Scientist: The target is a DUF488 domain-containing protein from the Terrabacteria group.

Target sequence: MKIFTIGFTKKTAQEFFSILKEAGVNCVVDIRLHPDGQLAGFTKQGDLQYFLRELIDCDYHPIPRLAPTDEILKAYRSGGTWDAYEQAFFELMKSRGVPDVIDKTLFMEKNCCLLCSEPTPEKCHRRLAAELLANAWGDTQIIHL

Starting binder: GGPMEEFKRKMREFAREASKDPEVNRIMLMLYEYKIELFREFAEEKAGELSEEEIEARLEEMDAWFWEFFFRVVAAARARAAQ

In silico complex, binder last:
């Protein structure tokens, strides 16, 4: 199976939806902690869901269990290292029962794409989540868009 | 008028021009992106005058009106495309 990832910053709405369509993504899995502010633009949760359906016939499925906590984000933004972030995120996923509590069937039946804000995957929890799921499920290709 | 009436006026003016585009999906994105631009301008203009909570409440009112307006514009555009 495939797990795609994408970040929305530094992309226009047109670029974002075109990339997803060209990749064959048909389900966006939102793993953001705070997807709903009025200044989030096209990535505001309800608006994003509407445009995914209308523009590219793509499902929207939030999985907040794959999101970090405010504590983890605050520690990193206050000068913490990425290594400390990774360790905290993996401990969080373990405490939440990830990957066992994640619906594998969704990822088997759809071309799912994990959504976060960062323009690249290197320092983003979408990469960590994708790697954790792929490692647990096996026979999985990760494609960063 | 106040900021809400100014938002409505600007959005109506923009929609008349945007509706000349033959592609409904482009009209949808043009309207939405213009809303985002106006929201950012409002938030920047009111920073230091209104709290973040007050700004968000005003934007929520504008957003509710926007979606009613948006669906009317899109419905009209779809009807024209079907003729």
């Amino acid at each position: 199976m495939k797990i795609f990832t994408i970040g929305f910053t530094k992309k226009t709405a047109q670029e974002f939806f075109s990339i997803l369509k060209e990749a064959g993504v048909n389900c966006v899995v939102d793993i953001r902690l705070h997807p709903d502010g009025q200044l989030a633009g096209f990535t505001k949760q309800g608006d994003l869901q509407y445009f995914l359906r209308e523009l590219i016939d793509c499902d929207y499925h939030p999985i907040p269990r794959l999101a970090p906590t405010d504590e983890i984000l605050k520690a990193y933004r206050s000068g913490g290292t990425w290594d400390a972030y990774e360790q905290a995120f993996f401990e969080l996923m373990k405490s939440r029962g990830v990957p066992d509590v994640i619906d594998k069937t969704l990822f088997m039946e759809k071309n799912c794409c994990l959504l976060c804000s960062e323009p690249t995957p290197e320092k983003c929890h979408r990469r960590l989540a994708a790697e954790l799921l792929a490692n647990a499920w096996g026979d999985t290709q990760i494609i960063h868009l | 008028g106040g900021p809400m009436e100014e938002f409505k006026r600007k959005m109506r003016e923009f929609a008349r021009e945007a509706s000349k585009d033959p592609e409904v999906n482009r009209i949808m994105l043009m309207l939405y992106e213009y809303k985002i631009e106006l929201f950012r301008e409002f938030a920047e203009e009111k920073a230091g005058e209104l709290s973040e909570e007050e700004i968000e409440a005003r934007l929520e009112e504008m957003d509710a009106w926007f979606w009613e307006f948006f669906f009317r514009v899109v419905a009209a555009a779809r009807a024209r495309a079907a003729q």

Colleague: Every structure here is predicted, and the binding outcomes are computed from those structures rather than measured.

Scientist: What does W67M do to the starting binder?

Colleague: Predicted affinity decreases. On binder helix 3, W67 lies against target D47, Y50 and F51, whereas methionine only grazes D47. The broad indole probably covers this aromatic patch better than a slender chain can.

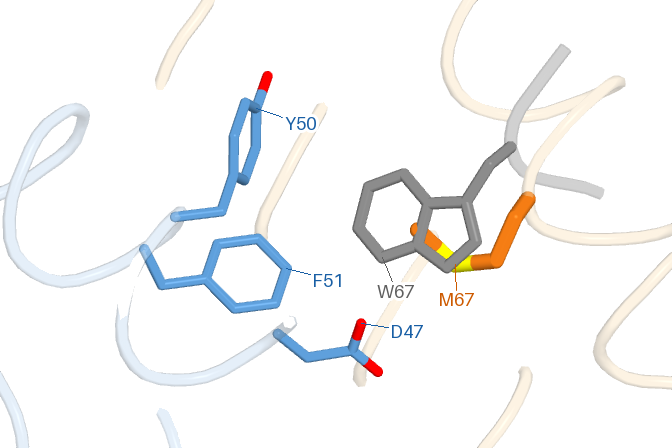
W67M near target D47, Y50 and F51, with the old side chain gray, the new one orange and target residues blue. Throughout, dashed lines are the polar contacts of just the one model drawn; the description keeps to bonds found in a majority of the models.

Scientist: What about N25F+M28F+I36L+F70I?

Colleague: A large predicted loss. Originally, binder N25 meets target L55, M28 meets target Y50, F51 and E54, I36 meets target G41, and F70 meets both target rings. The variant has no reliable placement, so its contacts cannot be compared.

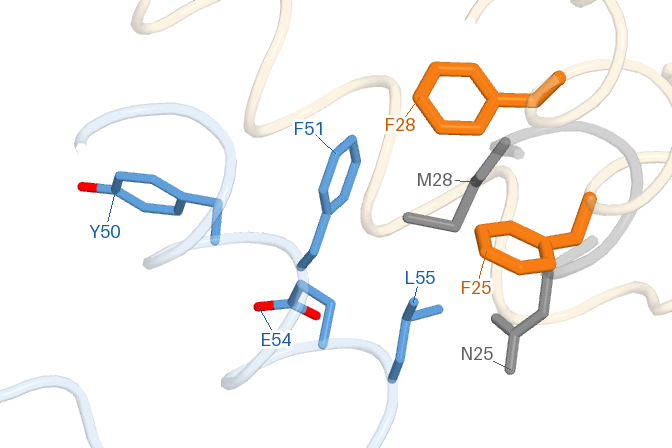
M28F and N25F near target Y50, F51, E54 and L55.

Scientist: And L29K+I36V, both on helix 2?

Colleague: Predicted affinity falls sharply, and the docking becomes uncertain. Binder L29 rests against target L55, where a charged lysine may be unwelcome, but the valine's effect cannot be separated out.

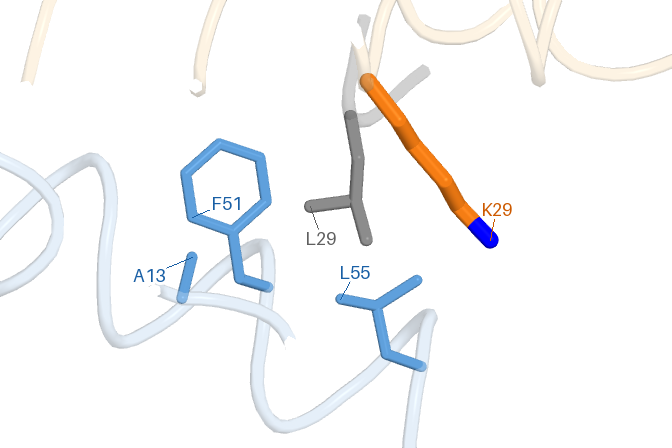
L29K near target A13, F51 and L55.

Scientist: How does L29A+E56A+F71Y+R78K fare?

Colleague: It brings a large predicted loss, with no dependable binding mode. The mutations disturb the binder's contacts with target L55 and Y50, E56's hydrogen bond to the target Q38 backbone, and R78's salt bridge with target E54. Any of these could matter.

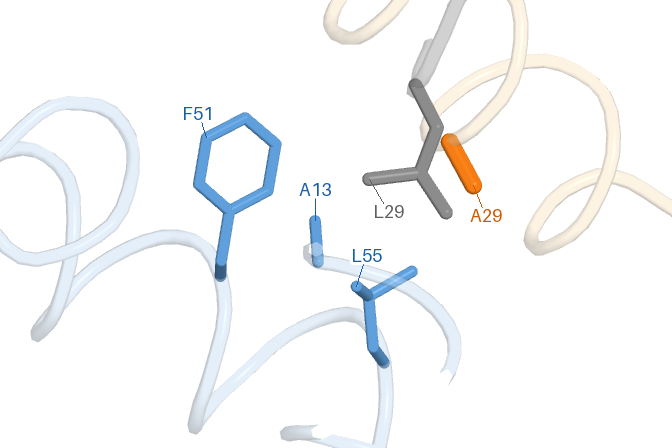
L29A near target A13, F51 and L55.

Scientist: What happens with E33D+L59K?

Colleague: Predicted affinity drops steeply, leaving the binder's position unclear. Its E33 only brushes target A13 and Q14, while L59 sits against target Q38 and L39. Putting a charge at that nonpolar contact is a plausible cause, though unproven.

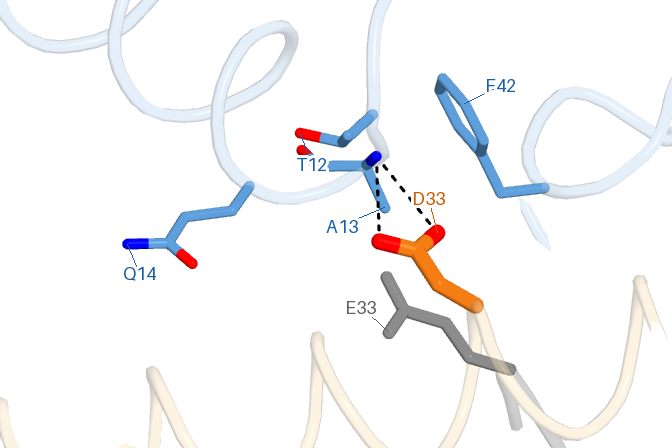
E33D near target T12, A13, Q14 and F42.

Scientist: What comes of F70Y+F71H?

Colleague: A predicted gain, making this the incumbent. Both helix 3 positions stay against target Y50. Binder Y70 gives up phenylalanine's contact with target F51 but adds a hydrogen bond to Y50. A ring with a polar tip seems to suit that tyrosine, although the histidine may also contribute.

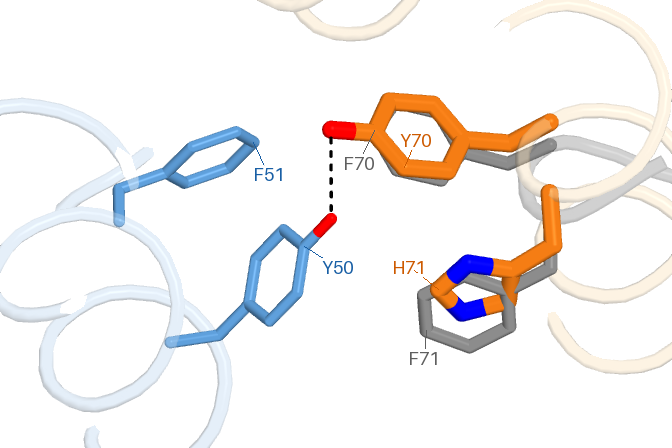
F70Y and F71H near target Y50 and F51.

Scientist: On that incumbent, what about E33A+E56L+Y70N+R78K?

Colleague: Predicted affinity decreases greatly, and no trustworthy complex emerges. The binder loses the Y70 ring and changes its partners for target A13, Q38 and E54, so no single mutation can be blamed.

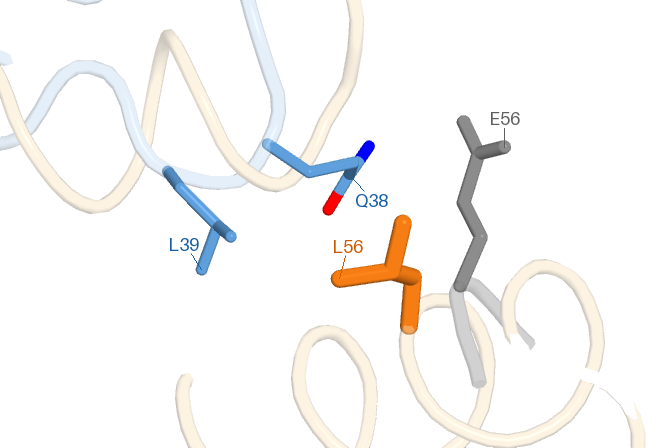
E56L near target Q38 and L39, with the variant laid onto the earlier design's pose.

Scientist: And L29Y+E33Q+I36E+D63L?

Colleague: The predicted loss is large, and the docking unresolved. In the incumbent, binder L29 nestles among target Q14, F17, F51 and L55, where tyrosine may be too bulky. The changes beside target A13, G41 and K44 cloud that inference.

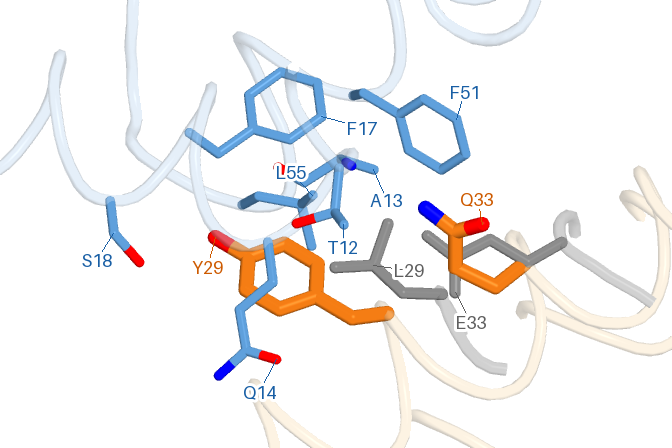
L29Y and E33Q near target T12, A13, Q14, F17, S18, F51 and L55.

Scientist: Where does F39L+W67K+Y70F+H71Y lead?

Colleague: To a large predicted loss. Binder F70 and Y71 still touch target Y50, but the hydrogen bond is gone, and neither K67 nor the binder's L39 holds a lasting contact. Binder K35 also loses its salt bridge with target D47. As with W67M, removing the indole probably hurts.

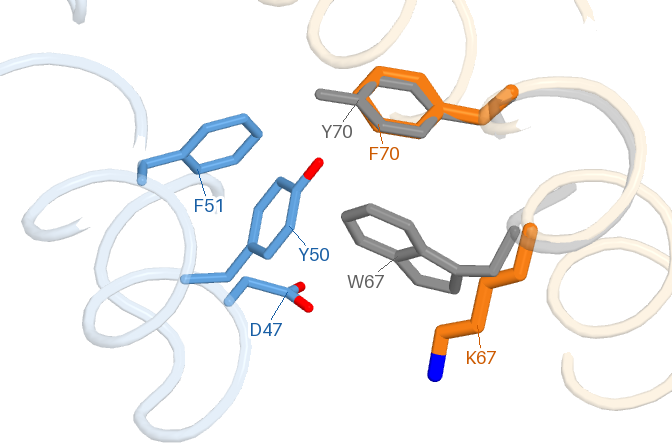
W67K and Y70F near target D47, Y50 and F51.

Scientist: What does M28F+R78H give?

Colleague: Predicted affinity decreases markedly. Binder M28 spans target Y50, F51, E54 and L55, while phenylalanine reaches only F51, perhaps because a rigid ring follows this surface poorly. The shorter H78 loses the salt bridge with target E54. Binder L29 picks up target A13, but the K35 salt bridge and Y70 hydrogen bond disappear.

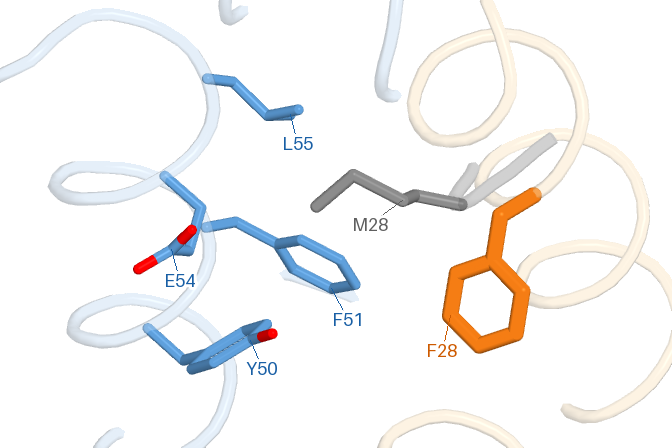
M28F near target Y50, F51, E54 and L55.

Scientist: How about E60D+Y70L?

Colleague: That is a predicted loss. Binder D60 gains a hydrogen bond to target Q38, but L70 lets go of target Y50. Binder M28 also parts from target L55, and L29 from target Q14. The new bond apparently cannot make up for these losses.

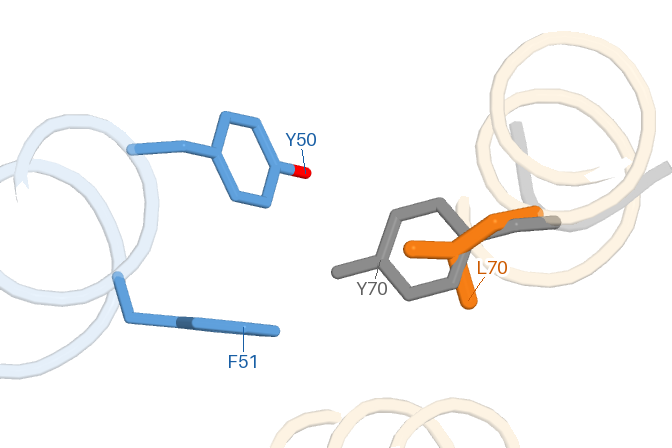
Y70L near target Y50 and F51.

Scientist: And the pair L29M+I36K?

Colleague: Predicted affinity falls a long way. Binder M29 keeps target F17, F51 and L55, trading Q14 for A13, and K36 still meets target G41. Such similar contacts do not explain the drop.

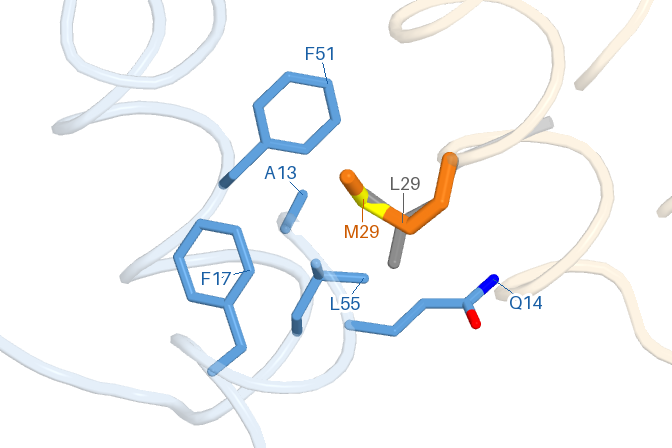
L29M near target A13, Q14, F17, F51 and L55.

Scientist: What does I36T do alone?

Colleague: Predicted affinity increases, and this becomes the incumbent. Threonine keeps the contact with target G41, and binder Y70 now reaches target F51. A small polar side chain may suit the exposed backbone of this glycine loop, though no new hydrogen bond appears.

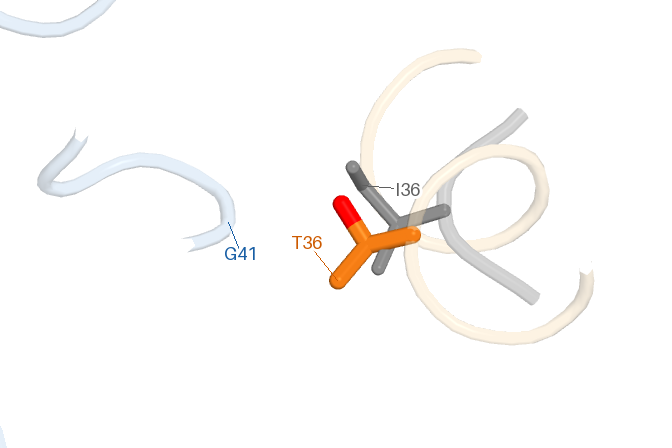
I36T near target G41.

Scientist: What follows from E56D+L59K+E60L+D63Q?

Colleague: A large predicted loss, with no credible placement. All these helix 3 residues touch target Q38 in the incumbent. Binder D63Q removes a possible repulsion with target D47, but also a salt bridge with target K44. L59K features in a loss again, though never alone.

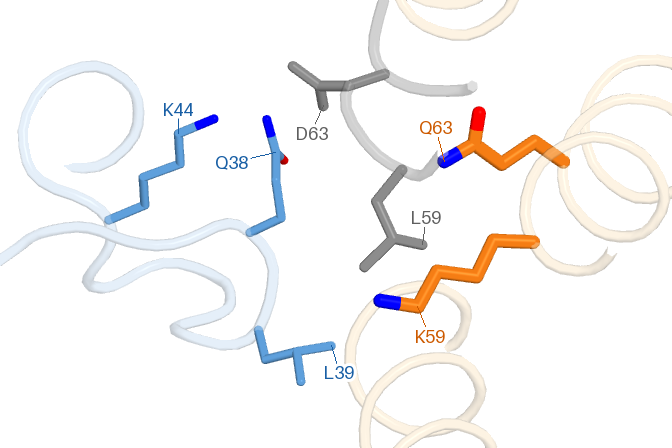
D63Q and L59K near target Q38, L39 and K44, with the variant laid onto the earlier design's pose.

Scientist: What about F39S+E56P?

Colleague: Predicted affinity decreases steeply. Binder F39 and E56 both touch target Q38, and neither replacement stays in contact. Binder M28 also loses target F51, L59 loses target L39, and the K35 salt bridge breaks, suggesting a wider loosening.

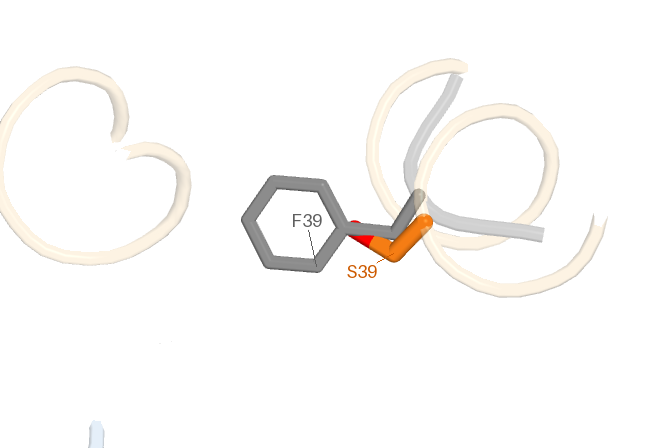
F39S, with the old binder laid onto the new pose and no target residue close enough to draw.

Scientist: And E23D+N25D+F39S+E56P?

Colleague: A predicted gain, so all of these are carried forward. Binder P56 hydrogen-bonds through its backbone to target Q38, S39 grazes target L39, and R40 settles against that leucine and bonds to its backbone. The binder gives up its K35 salt bridge and its A43 and E60 contacts. Since F39S+E56P alone is a predicted loss, one or both aspartates make the difference. The contacts don't show how: binder D23, in a loop, stays off the target, and D25 meets target L55 as asparagine did.

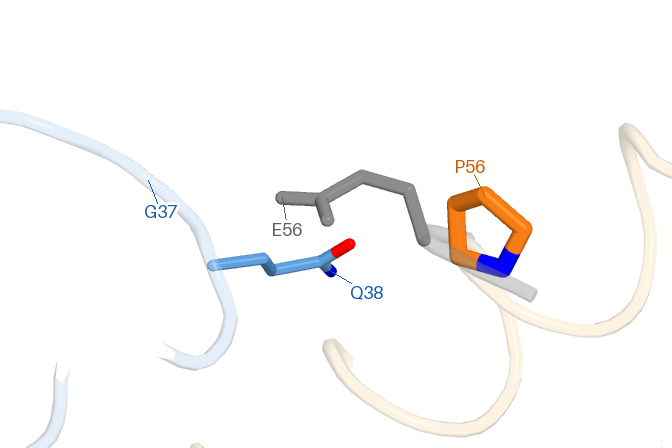
E56P near target G37 and Q38.

Scientist: Which design is best overall?

Colleague: This incumbent, carrying E23D+N25D+I36T+F39S+E56P+F70Y+F71H. It shows a large predicted gain over the start, with a confidently modelled interface.

Final binder: GGPMEEFKRKMREFAREASKDPDVDRIMLMLYEYKTELSREFAEEKAGELSEEEIPARLEEMDAWFWEFYHRVVAAARARAAQ

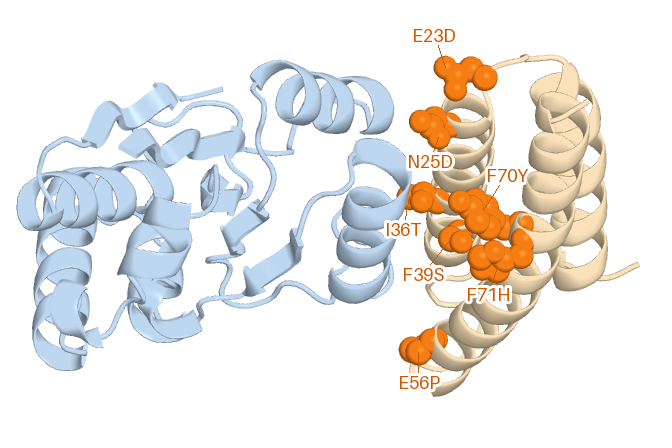
The final complex, with the target pale blue, the binder pale orange and side chains that differ from the start as orange spheres.

Scientist: So what does this target want from a binder?

Colleague: The predictions favor aromatic and nonpolar cover for target Y50, F51 and L55. On the binder, that means tryptophan at 67, flexible methionine at 28, leucine at 29, and tyrosine at 70, with histidine at 71, for a hydrogen bond to target Y50.

Around this core, they favor small, polar T36 at target G41 and nonpolar L59 at target Q38 and L39. Binder Y32, never varied, hydrogen-bonds to target G41 and D47, and R78 pairs with target E54. Binder E33 and R40 bond to the target backbone, while P56 meets target Q38 and is favored with S39 only in the company of D23 and D25.

The predictions argue against replacing W67, removing the ring at 70, swapping M28 or L29, shortening R78, or putting lysine at 36 or 59. Only W67M and I36T are tested singly, so the other preferences are inferred from combinations.